Maturing a minibinder against a SnoaL-like protein, one variant at a time

The target is a SnoaL-like protein from Actinomycetospora, and the binder is a 64-residue minibinder.

Target sequence: MATPISLDLTADDRLAIEAALADFAAGIDENDPMILGPVFTADATLDFGPAARAMGIDFPVLEGRQGILDGVAASVGPMDTLHLATNVRVLHAEGDGLRVTASVNAIHHPRGVRDRHCTMHNRYDMTFVRSDAAWRMSRLVIENRFWSGDPQVMLGA
Starting binder sequence: MKTFSEKQLEAVRGVLGNFPSREERKAYIRFKIRLIKASAKSSGEPKEIVEEAIRELEELLKQQ

Predicted complex (target, then binder):
């Protein structure tokens, strides 16, 4: 039986987790690996697969901080994006970390294009661990609730 | 045991049916090539093996 909010987290811990999500969004949208990299642990994984499959696309699990940075730069870097993260919930302890979920609206346009887009309304399922005096993601799984626009935008077409 | 190239081709072929137009299929194959190129340094695969996968995907692209 899971206890929904049984963790003895400080208010500062909870704010730090929210700040890490804000840094994820900024790192992506500003195409800045110096902001994005520290969000993750060195051995983290990012799995966009579930969300990609909702649009009929296959996407490999990105493994390791550098693999995440390289994959994000290749897939998202060519676009104009805006990621809005909200509804952050700390669910329970899981191993040596915390399971955290959020709603993330992810708006994508080809660079400089306003009349074509792919907007995804996603759920992030994450593990946060305490690493080097900070809360960092060790696992990110991106699920899709629904999307609108043109999925071809996600392919950089 | 499947090679790196065989795994990449199987993954692509597994989803090409989702793209009814020739141009959509080409866009997906180009996307996969771009991802493989971007991950080459961090992938742990020898350069020649990565280049083989890219060549085979480029051939698949021409066949569309």
């Amino acid at each position: 039986m899971a206890t929904p909010i049984s963790l003895d987290l400080t208010a500062d811990d909870r704010l730090a987790i929210e700040a890490a999500l804000a840094d994820f969004a900024a790192g992506i949208d500003e195409n800045d690996p110096m902001i994005l990299g520290p969000v993750f642990t060195a051995d983290a994984t990012l799995d966009f697969g579930p969300a990609a499959r909702a649009m009929g696309i296959d996407f490999p699990v990105l493994e390791g901080r550098q693999g995440i940075l390289d994959g994000v730069a290749a897939s998202v870097g060519p676009m104009d994006t805006l990621h809005l993260a909200t509804n952050v919930r700390v669910l329970h302890a899981e191993g040596d970390g915390l399971r955290v979920t959020a709603s993330v609206n992810a708006i994508h346009h080809p660079r400089g294009v306003r009349d074509r887009h792919c907007t995804m309304h996603n759920r992030y399922d994450m593990t946060f661990v305490r690493s080097d005096a900070a809360w960092r993601m060790s696992r990110l799984v991106i699920e899709n609730r629904f999307w609108s626009g043109d999925p071809q935008v996600m392919l950089g077409a | 045991m499947k090679t790196f190239s065989e795994k990449q081709l199987e993954a692509v072929r597994g989803v090409l049916g989702n793209f009814p137009s020739r141009e959509e299929r080409k866009a997906y194959i180009r996307f996969k090539i771009r991802l493989i190129k971007a991950s080459a340094k961090s992938s742990g695969e020898p350069k020649e093996i990565v280049e083989e996968a890219i060549r085979e995907l480029e051939e698949l692209l021409k066949q569309q």

The structures here are computed, and so are the changes in binding, which come from a model that scores predicted interfaces; nothing was measured in a laboratory.

The starting design lays two helices against the target. On the second, binder Y28 packed on target I57 and L155 and hydrogen-bonded to the backbone of D58. Nearby, F31 packed on target F59 and L155, and L35 on F59 and P60. Around this greasy center sat polar contacts: binder N18 with the backbone of target G56, R34 with the backbones of A74 and L155, and S42 with D70. Binder E24 packed on target Q152 at one edge.

Each variant below was compared with the working design, the best binder so far by prediction. A variant predicted to be better became the new working design; any other was set aside. Before reading each outcome, try to guess it from the chemistry.

1. The first mutation was F31M, in the middle of helix 2, where binder F31 packed on target F59 and L155. The F31M variant, set against the working design, was predicted to be a far weaker binder of the target, so F31 stayed. The model could not place the variant reliably, so its contacts cannot explain the drop. A plausible reason is that methionine, though greasy, lacks the flat aromatic ring of phenylalanine.

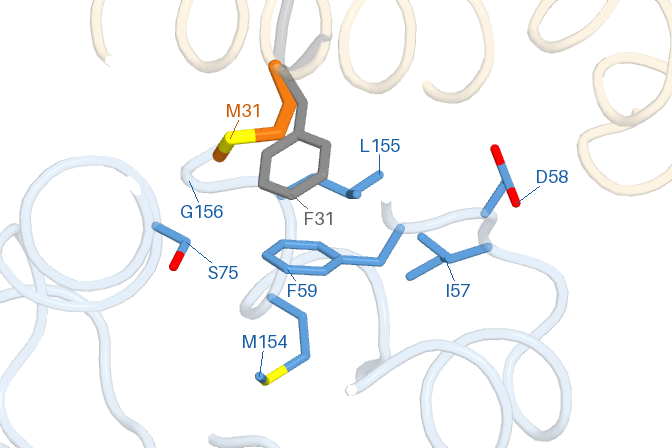
F31M, with the old side chain in gray, the new one in orange and target residues including F59 and L155 in blue, laid onto the earlier design's pose. Dashes in these pictures mark polar contacts in a single prediction; only those that persist from model to model count as bonds in the text.

2. Next came S39Q, further along helix 2, where binder S39 had no steady contact with the target. The S39Q variant's predicted binding to the target outperformed that of the working design, and the mutation was carried forward. Q39 now hydrogen-bonded to the backbone of target G67. Glutamine is longer than serine and still polar, which probably let it reach a partner that serine could not.

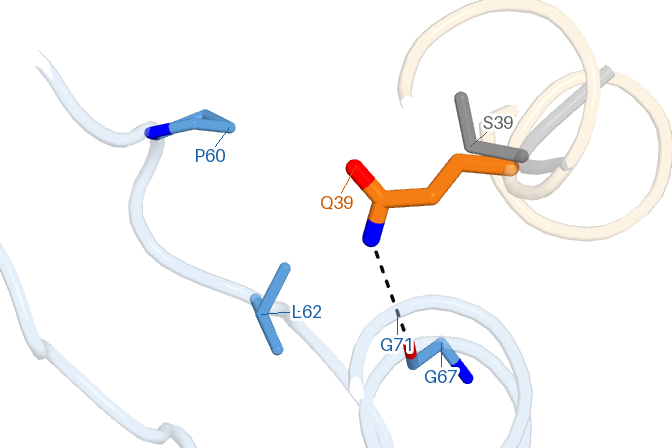
S39Q beside target residues P60, L62, G67 and G71.

3. Three mutations were then combined: Q8M, L35I and S42H. Binder Q8 on helix 1 had no steady contact, L35 packed on target F59 and P60, and S42 only brushed G67 and D70. With Q8M + L35I + S42H assessed, the binder was predicted to outperform the working design, and all three were kept. M8 still found no steady contact, but I35 packed on target F59, P60, A74 and S75, and H42 packed on Q66, G67 and D70 while hydrogen-bonding to D70. Elsewhere, binder Q39 gained packing on L62 and K41 a salt bridge with D70, while F31 lost S75 and K32 lost its salt bridge with D58. Histidine's larger polar ring likely helped beside D70, though the credit cannot be divided among the three.

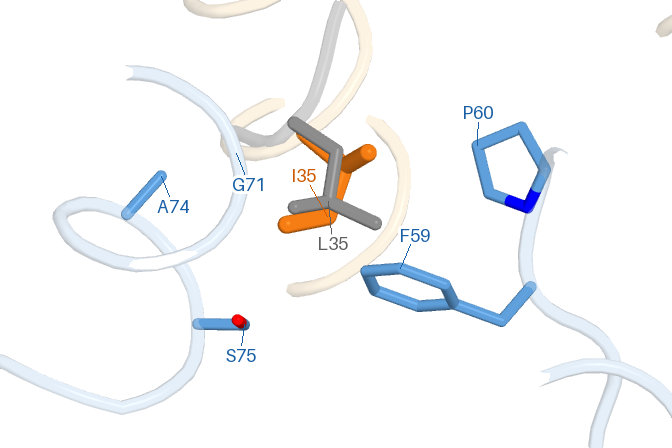
L35I beside target residues F59, P60, G71, A74 and S75.

4. Y28F + F31L + R34K altered three neighbors on helix 2. Binder Y28 packed on target I57 and L155 and hydrogen-bonded to the backbone of D58, F31 packed on F59 and L155, and R34 hydrogen-bonded to the backbones of A74 and L155. This variant, set against the working design, was predicted to be a far weaker binder of the target, and it was dropped. With no trustworthy placement, the new contacts are unknown. Y28F removes a hydroxyl and F31L an aromatic ring, and either loss could have contributed.

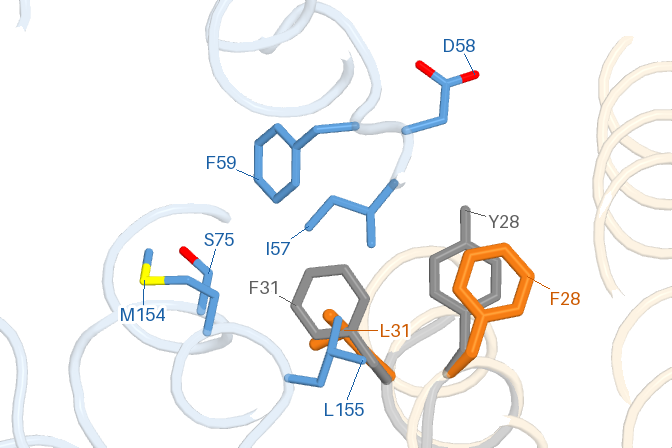
Y28F and F31L beside target residues including I57, D58, F59 and L155, laid onto the earlier design's pose.

5. V15L + F31S + R34A reached across both helices. Binder V15 on helix 1 grazed target G56, I57 and D58; F31 and R34 held the contacts just described. The variant's predicted binding to the target fell far below that of the working design, which stayed unchanged. Again the model gave no dependable placement. Serine is small and polar where F31 had filled a greasy site, a likely though unproven part of the loss.

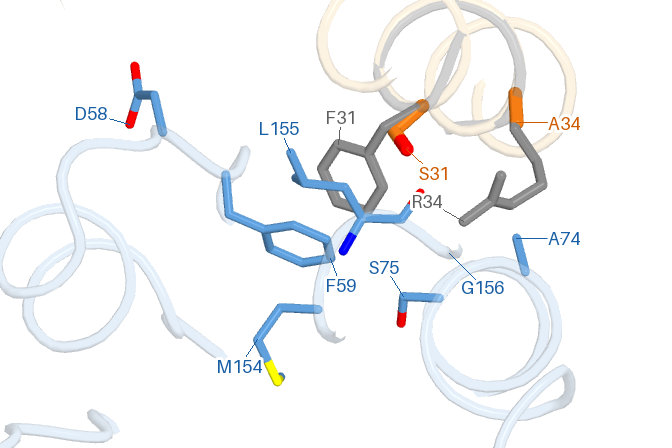
F31S and R34A beside target residues including F59, A74 and L155, laid onto the earlier design's pose.

6. E24N + Y28Q + A38L followed, all on helix 2. Binder E24 packed on target Q152, Y28 held I57, L155 and the backbone of D58, and A38 skimmed D70 and A74. With these assessed, the binder was predicted to perform far worse than the working design, and none was kept. No new contact could be read with confidence. Replacing tyrosine's aromatic ring with a polar glutamine chain may have hurt, but the three effects cannot be separated.

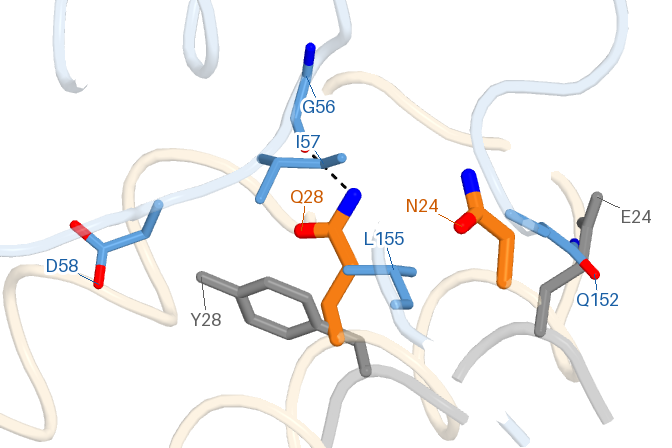
E24N and Y28Q beside target residues G56, I57, D58, Q152 and L155.

7. E24D + A27M + K32I came next. Binder E24 packed on target Q152, A27 lightly touched Q152, L155 and A157, and K32 lightly touched D58 and P60. This variant, set against the working design, was predicted to be a far weaker binder of the target, and it was set aside. M27 did pack on Q152, L155 and A157, while D24 only grazed Q152 and I32 changed little. Binder V15 gained D58 and F31 gained S75, but Y28 lost I57, H42 lost G67, and K41 lost its salt bridge with D70. The bulk of M27 may have come at the expense of better contacts nearby.

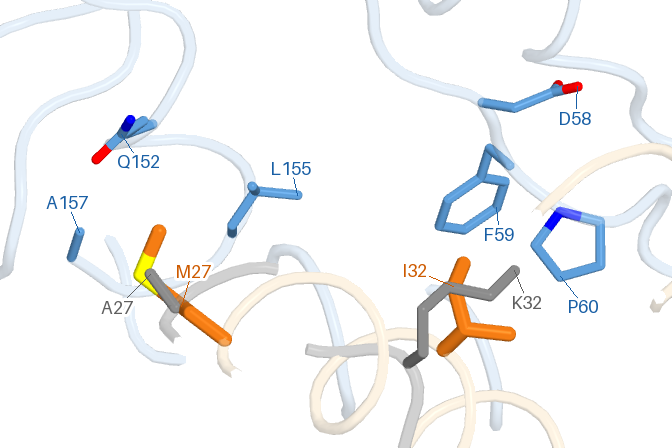
A27M and K32I beside target residues D58, F59, P60, Q152, L155 and A157.

8. Y28D + F31M + K41Q changed two central residues and one charge. Binder Y28 and F31 held the greasy center, and K41 formed a salt bridge with target D70. The variant's predicted binding to the target fell far short of the working design's, so the mutations were discarded. D28 and M31 each kept only L155, and Q41 had no steady contact. Binder F4 gained L62, and K7 and M8 gained P60, but I35 lost P60, Q39 lost L62 and H42 lost G67. An acidic residue in place of tyrosine probably suits this greasy patch poorly.

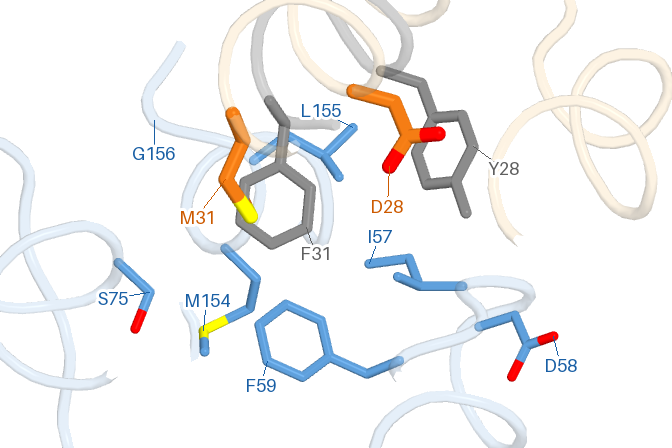
Y28D and F31M beside target residues including I57, D58, F59 and L155.

9. A11S + G14K + K32A combined two helix 1 mutations with one on helix 2. Binder A11 and G14 had no steady contact, and K32 just grazed target D58 and P60. With these assessed, the binder was predicted to outperform the working design, and all three were carried forward. S11 packed on D58 and hydrogen-bonded to it, while K14 and A32 had no steady contact. Binder F4 gained P60 and L62 and K7 gained P60; I35 lost P60, Q39 lost L62, and K41 lost its salt bridge with D70. Serine's hydroxyl offers D58 a polar partner that alanine lacks, a likely benefit, though the mutations were not tested apart.

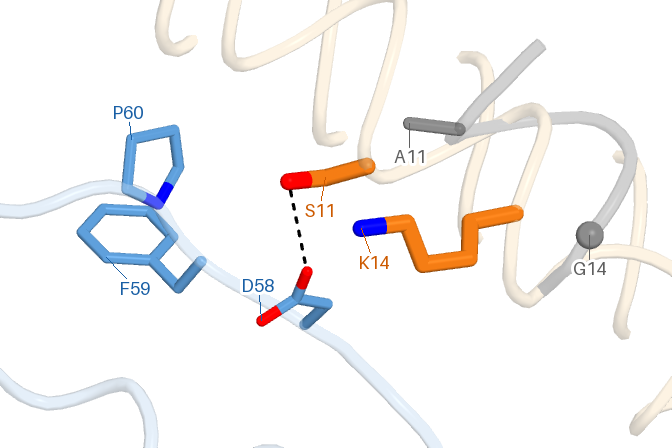
A11S and G14K beside target residues D58, F59 and P60.

10. E24Q + A27M + H42F was built on that new working design. Binder E24 packed on target Q152, A27 brushed Q152, L155 and A157, and H42 packed on and hydrogen-bonded to Q66 and D70. This variant, set against the working design, was predicted to be a far weaker binder of the target, and it was rejected. Q24 still packed on Q152, M27 packed on L155 and A157, and F42 kept its packing but lost both hydrogen bonds. Phenylalanine's side chain cannot replace those bonds, which may account for part of the drop.

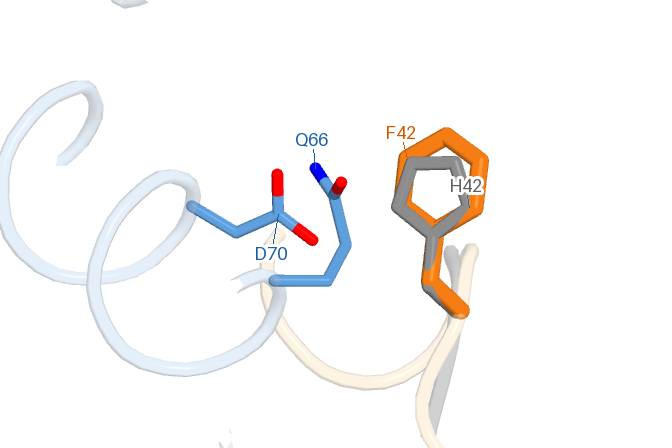
H42F beside target residues Q66 and D70.

11. F19M + R34H + H42F touched the loop and helix 2. Binder F19 packed on target I57, R34 hydrogen-bonded to the backbone of A74, and H42 bonded to Q66 and D70. The variant's predicted binding to the target underperformed that of the working design, which was retained. M19 merely grazed G56 and I57, H34 kept its hydrogen bond and added packing on A74, and F42 again lost its hydrogen bonds. Binder A27 gained L155, but V15 lost D58, N18 lost the backbone of G56, and Q39 lost its packing on G67. Weaker packing at 19 and lost polarity at 42 are both plausible causes.

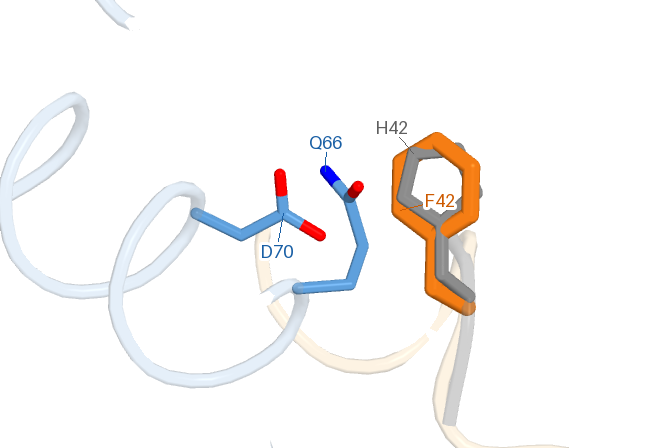
H42F, from the variant that also carried F19M and R34H, beside target residues Q66 and D70.

12. E24G was tested alone, at the edge where binder E24 packed on target Q152. With E24G assessed, the binder was predicted to perform about like the working design, and E24 was kept. G24 barely met Q152 and L155, while binder A27 gained packing on L155. The charged side chain at 24 therefore seems to contribute little.

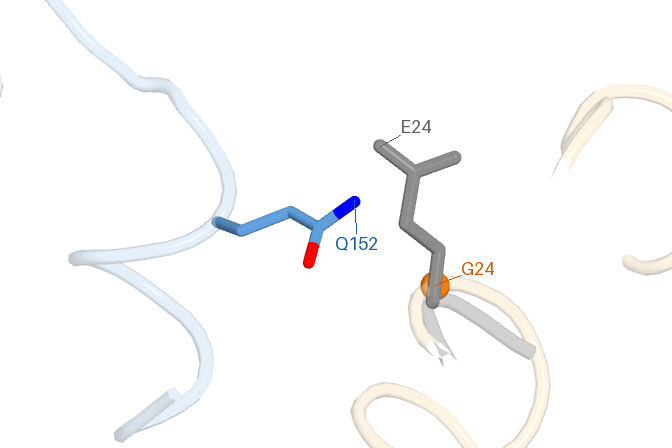
E24G beside target residue Q152.

13. K7R was also tested alone. Binder K7 on helix 1 packed on target P60 and formed a salt bridge with E63. This variant, set against the working design, was predicted to be a roughly equivalent binder of the target, so K7 remained. R7 kept both contacts and added a hydrogen bond to the backbone of V61. Both residues are positively charged, which probably explains the similar result.

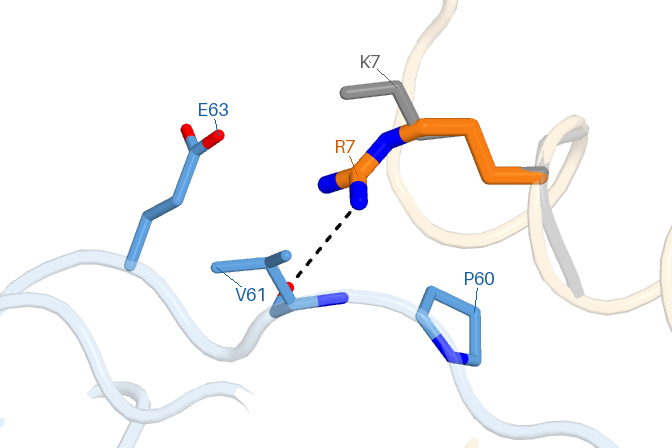
K7R beside target residues P60, V61 and E63.

14. F4M + E24D + R34H came together. Binder F4 on helix 1 packed on target P60 and L62, E24 packed on Q152, and R34 hydrogen-bonded to the backbone of A74. The variant's predicted binding to the target underperformed that of the working design, and it was not adopted. M4 kept only P60, D24 kept Q152, and H34 kept its bond and packed on A74. Binder M8 gained D58, I35 gained P60 and Q39 gained L62, but K7 lost P60 and E63, and S11 lost its hydrogen bond to D58. The losses along helix 1 may outweigh the gains.

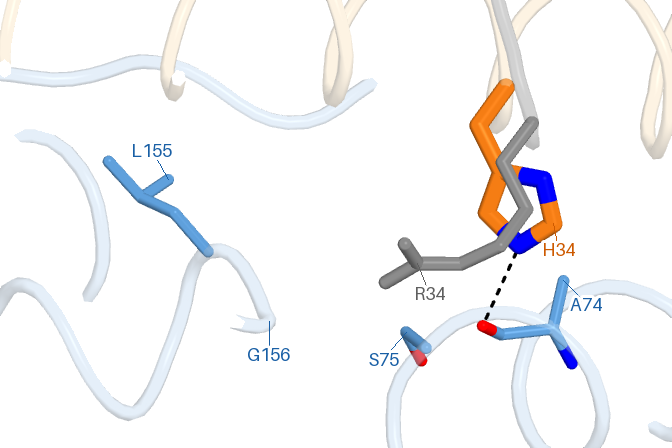
R34H beside target residues A74, S75, L155 and G156.

15. Q39H revisited a position mutated earlier. Binder Q39 packed on target G67 and hydrogen-bonded to its backbone. With Q39H assessed, the binder was predicted to perform about as well as the working design, and Q39 stayed. H39 only skimmed L62, G67 and D70, and binder K7 lost its salt bridge with E63. The contacts do not explain why these losses cost so little.

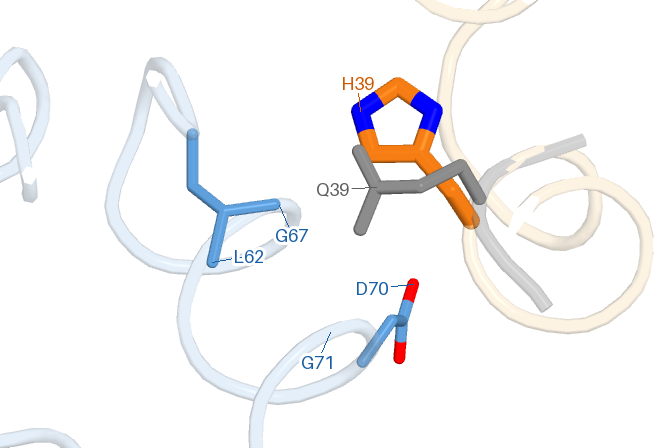
Q39H beside target residues L62, G67, D70 and G71.

16. F4M + F19N + F31L replaced three aromatic residues. Binder F4 packed on target P60 and L62, F19 on I57, and F31 on F59, S75 and L155. This variant, set against the working design, was predicted to be a far weaker binder of the target, and it was dropped. M4 lost L62, N19 had no steady contact, and L31 lost F59. Binder A27 gained A157, I35 gained P60 and A38 gained D70, but K7 lost P60 and E63, and M8 lost F59. The shared loss of aromatic surface is a reasonable explanation.

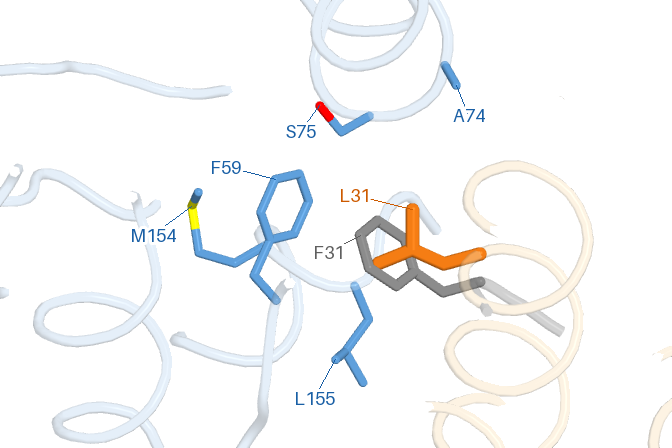
F31L beside target residues F59, A74, S75, M154 and L155.

17. E24I + Y28F + A38N returned to helix 2. Binder E24 packed on target Q152, Y28 packed on I57 and L155 and hydrogen-bonded to the backbone of D58, and A38 grazed D70 and A74. The variant's predicted binding to the target fell far below that of the working design, which held its place. I24 and F28 kept their packing, but F28 lost the hydrogen bond; N38 gained one to the backbone of D70 and packed on A74. Binder S11 lost its bond to D58, and V15 lost I57 and D58. The missing tyrosine hydroxyl is a likely contributor, not a proven cause.

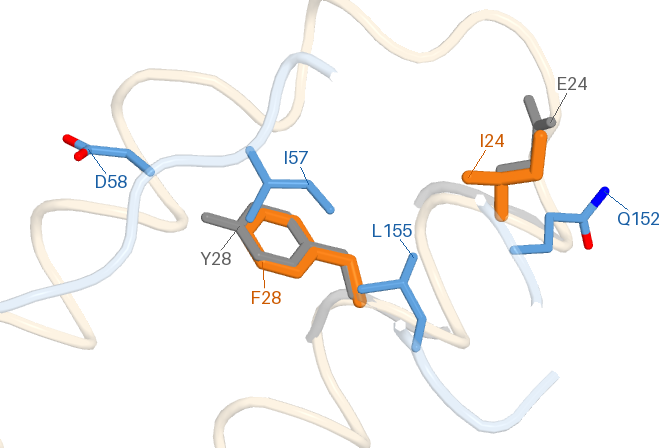
E24I and Y28F beside target residues I57, D58, Q152 and L155.

18. F31E was tested alone, where binder F31 packed on target F59, S75 and L155. With F31E assessed, the binder was predicted to perform far worse than the working design, and F31 was retained. E31 kept only L155. A negative charge probably fits badly where an aromatic ring had met greasy neighbors.

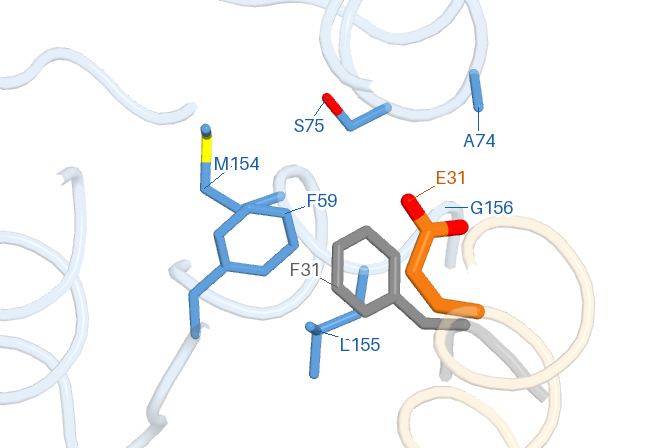
F31E beside target residues including F59, S75 and L155.

19. Y28E + R34K + I35V altered three helix 2 residues. Binder Y28 held target I57, L155 and the backbone of D58, R34 bonded to the backbone of A74, and I35 packed on F59, A74 and S75. This variant, set against the working design, was predicted to be a far weaker binder of the target, and its mutations were discarded. E28 kept only L155, and V35 only F59, while K34 kept its bond and packed on A74. Binder K7 lost E63, V15 lost D58, and H42 lost its bond to Q66. Losing tyrosine's ring and some of isoleucine's bulk probably both hurt.

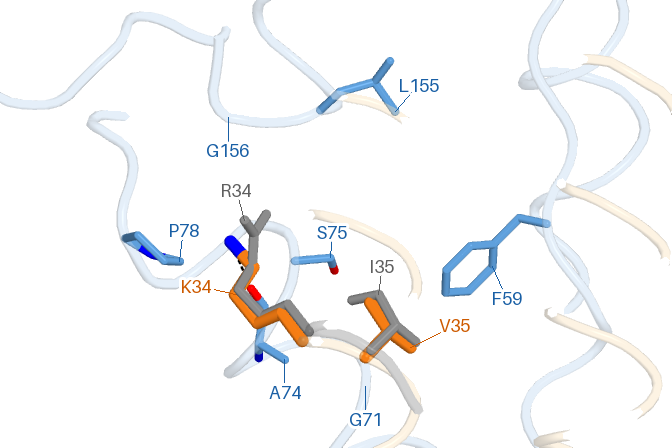
R34K and I35V beside target residues including F59, A74, S75 and L155.

The best design overall is therefore the working design that emerged from A11S + G14K + K32A. It also carries S39Q, Q8M, L35I and S42H, and it is predicted to bind far better than the starting design, through an interface modelled with confidence.

Final binder sequence: MKTFSEKMLESVRKVLGNFPSREERKAYIRFAIRIIKAQAKHSGEPKEIVEEAIRELEELLKQQ

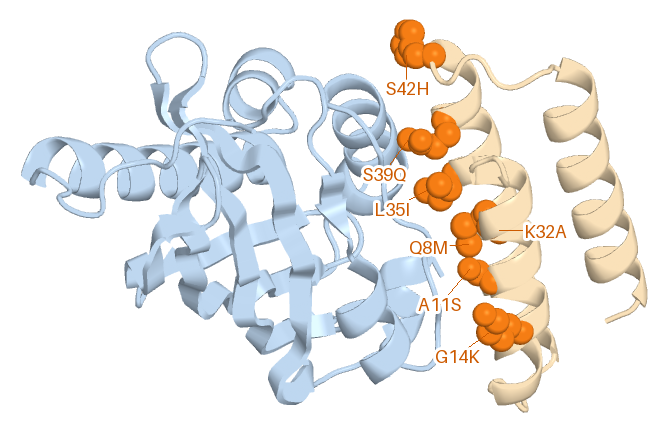
The whole final complex, with the target in pale blue, the binder in pale orange and the side chains that differ from the start as orange spheres.

What does this target want from a binder? The predictions favor an aromatic center on helix 2. Position 31 is the clearest case: phenylalanine meets target F59, S75 and L155, and methionine and glutamate each failed badly when tested alone. Tyrosine at 28 also appears important, pairing a ring for I57 and L155 with a hydrogen bond to the backbone of D58, although its replacements were always tested alongside other mutations. At 35, a branched greasy side chain suits F59, A74 and S75, with isoleucine the favored choice so far.

Around that center, the predictions favor polar groups that match their neighbors: serine at 11 for D58, histidine at 42 for Q66 and D70, and a positive charge at 7 for E63. The support for 11 and 42 comes only from combined mutations. Aromatic residues at 4 and 19, meeting P60, L62 and I57, also look worth keeping, with the same caution. Position 39 is less demanding: glutamine improved on serine early on, yet histidine later did about as well. Position 24 tolerated even glycine.

The predictions advise against placing acidic or small polar residues in the greasy center, trading its aromatic rings for flexible chains, or giving up the polar contacts at 42. Methionine at 27 is also a doubtful choice: it gained packing, but both variants carrying it were predicted to be far weaker. Added contact alone is not a reliable guide to better binding.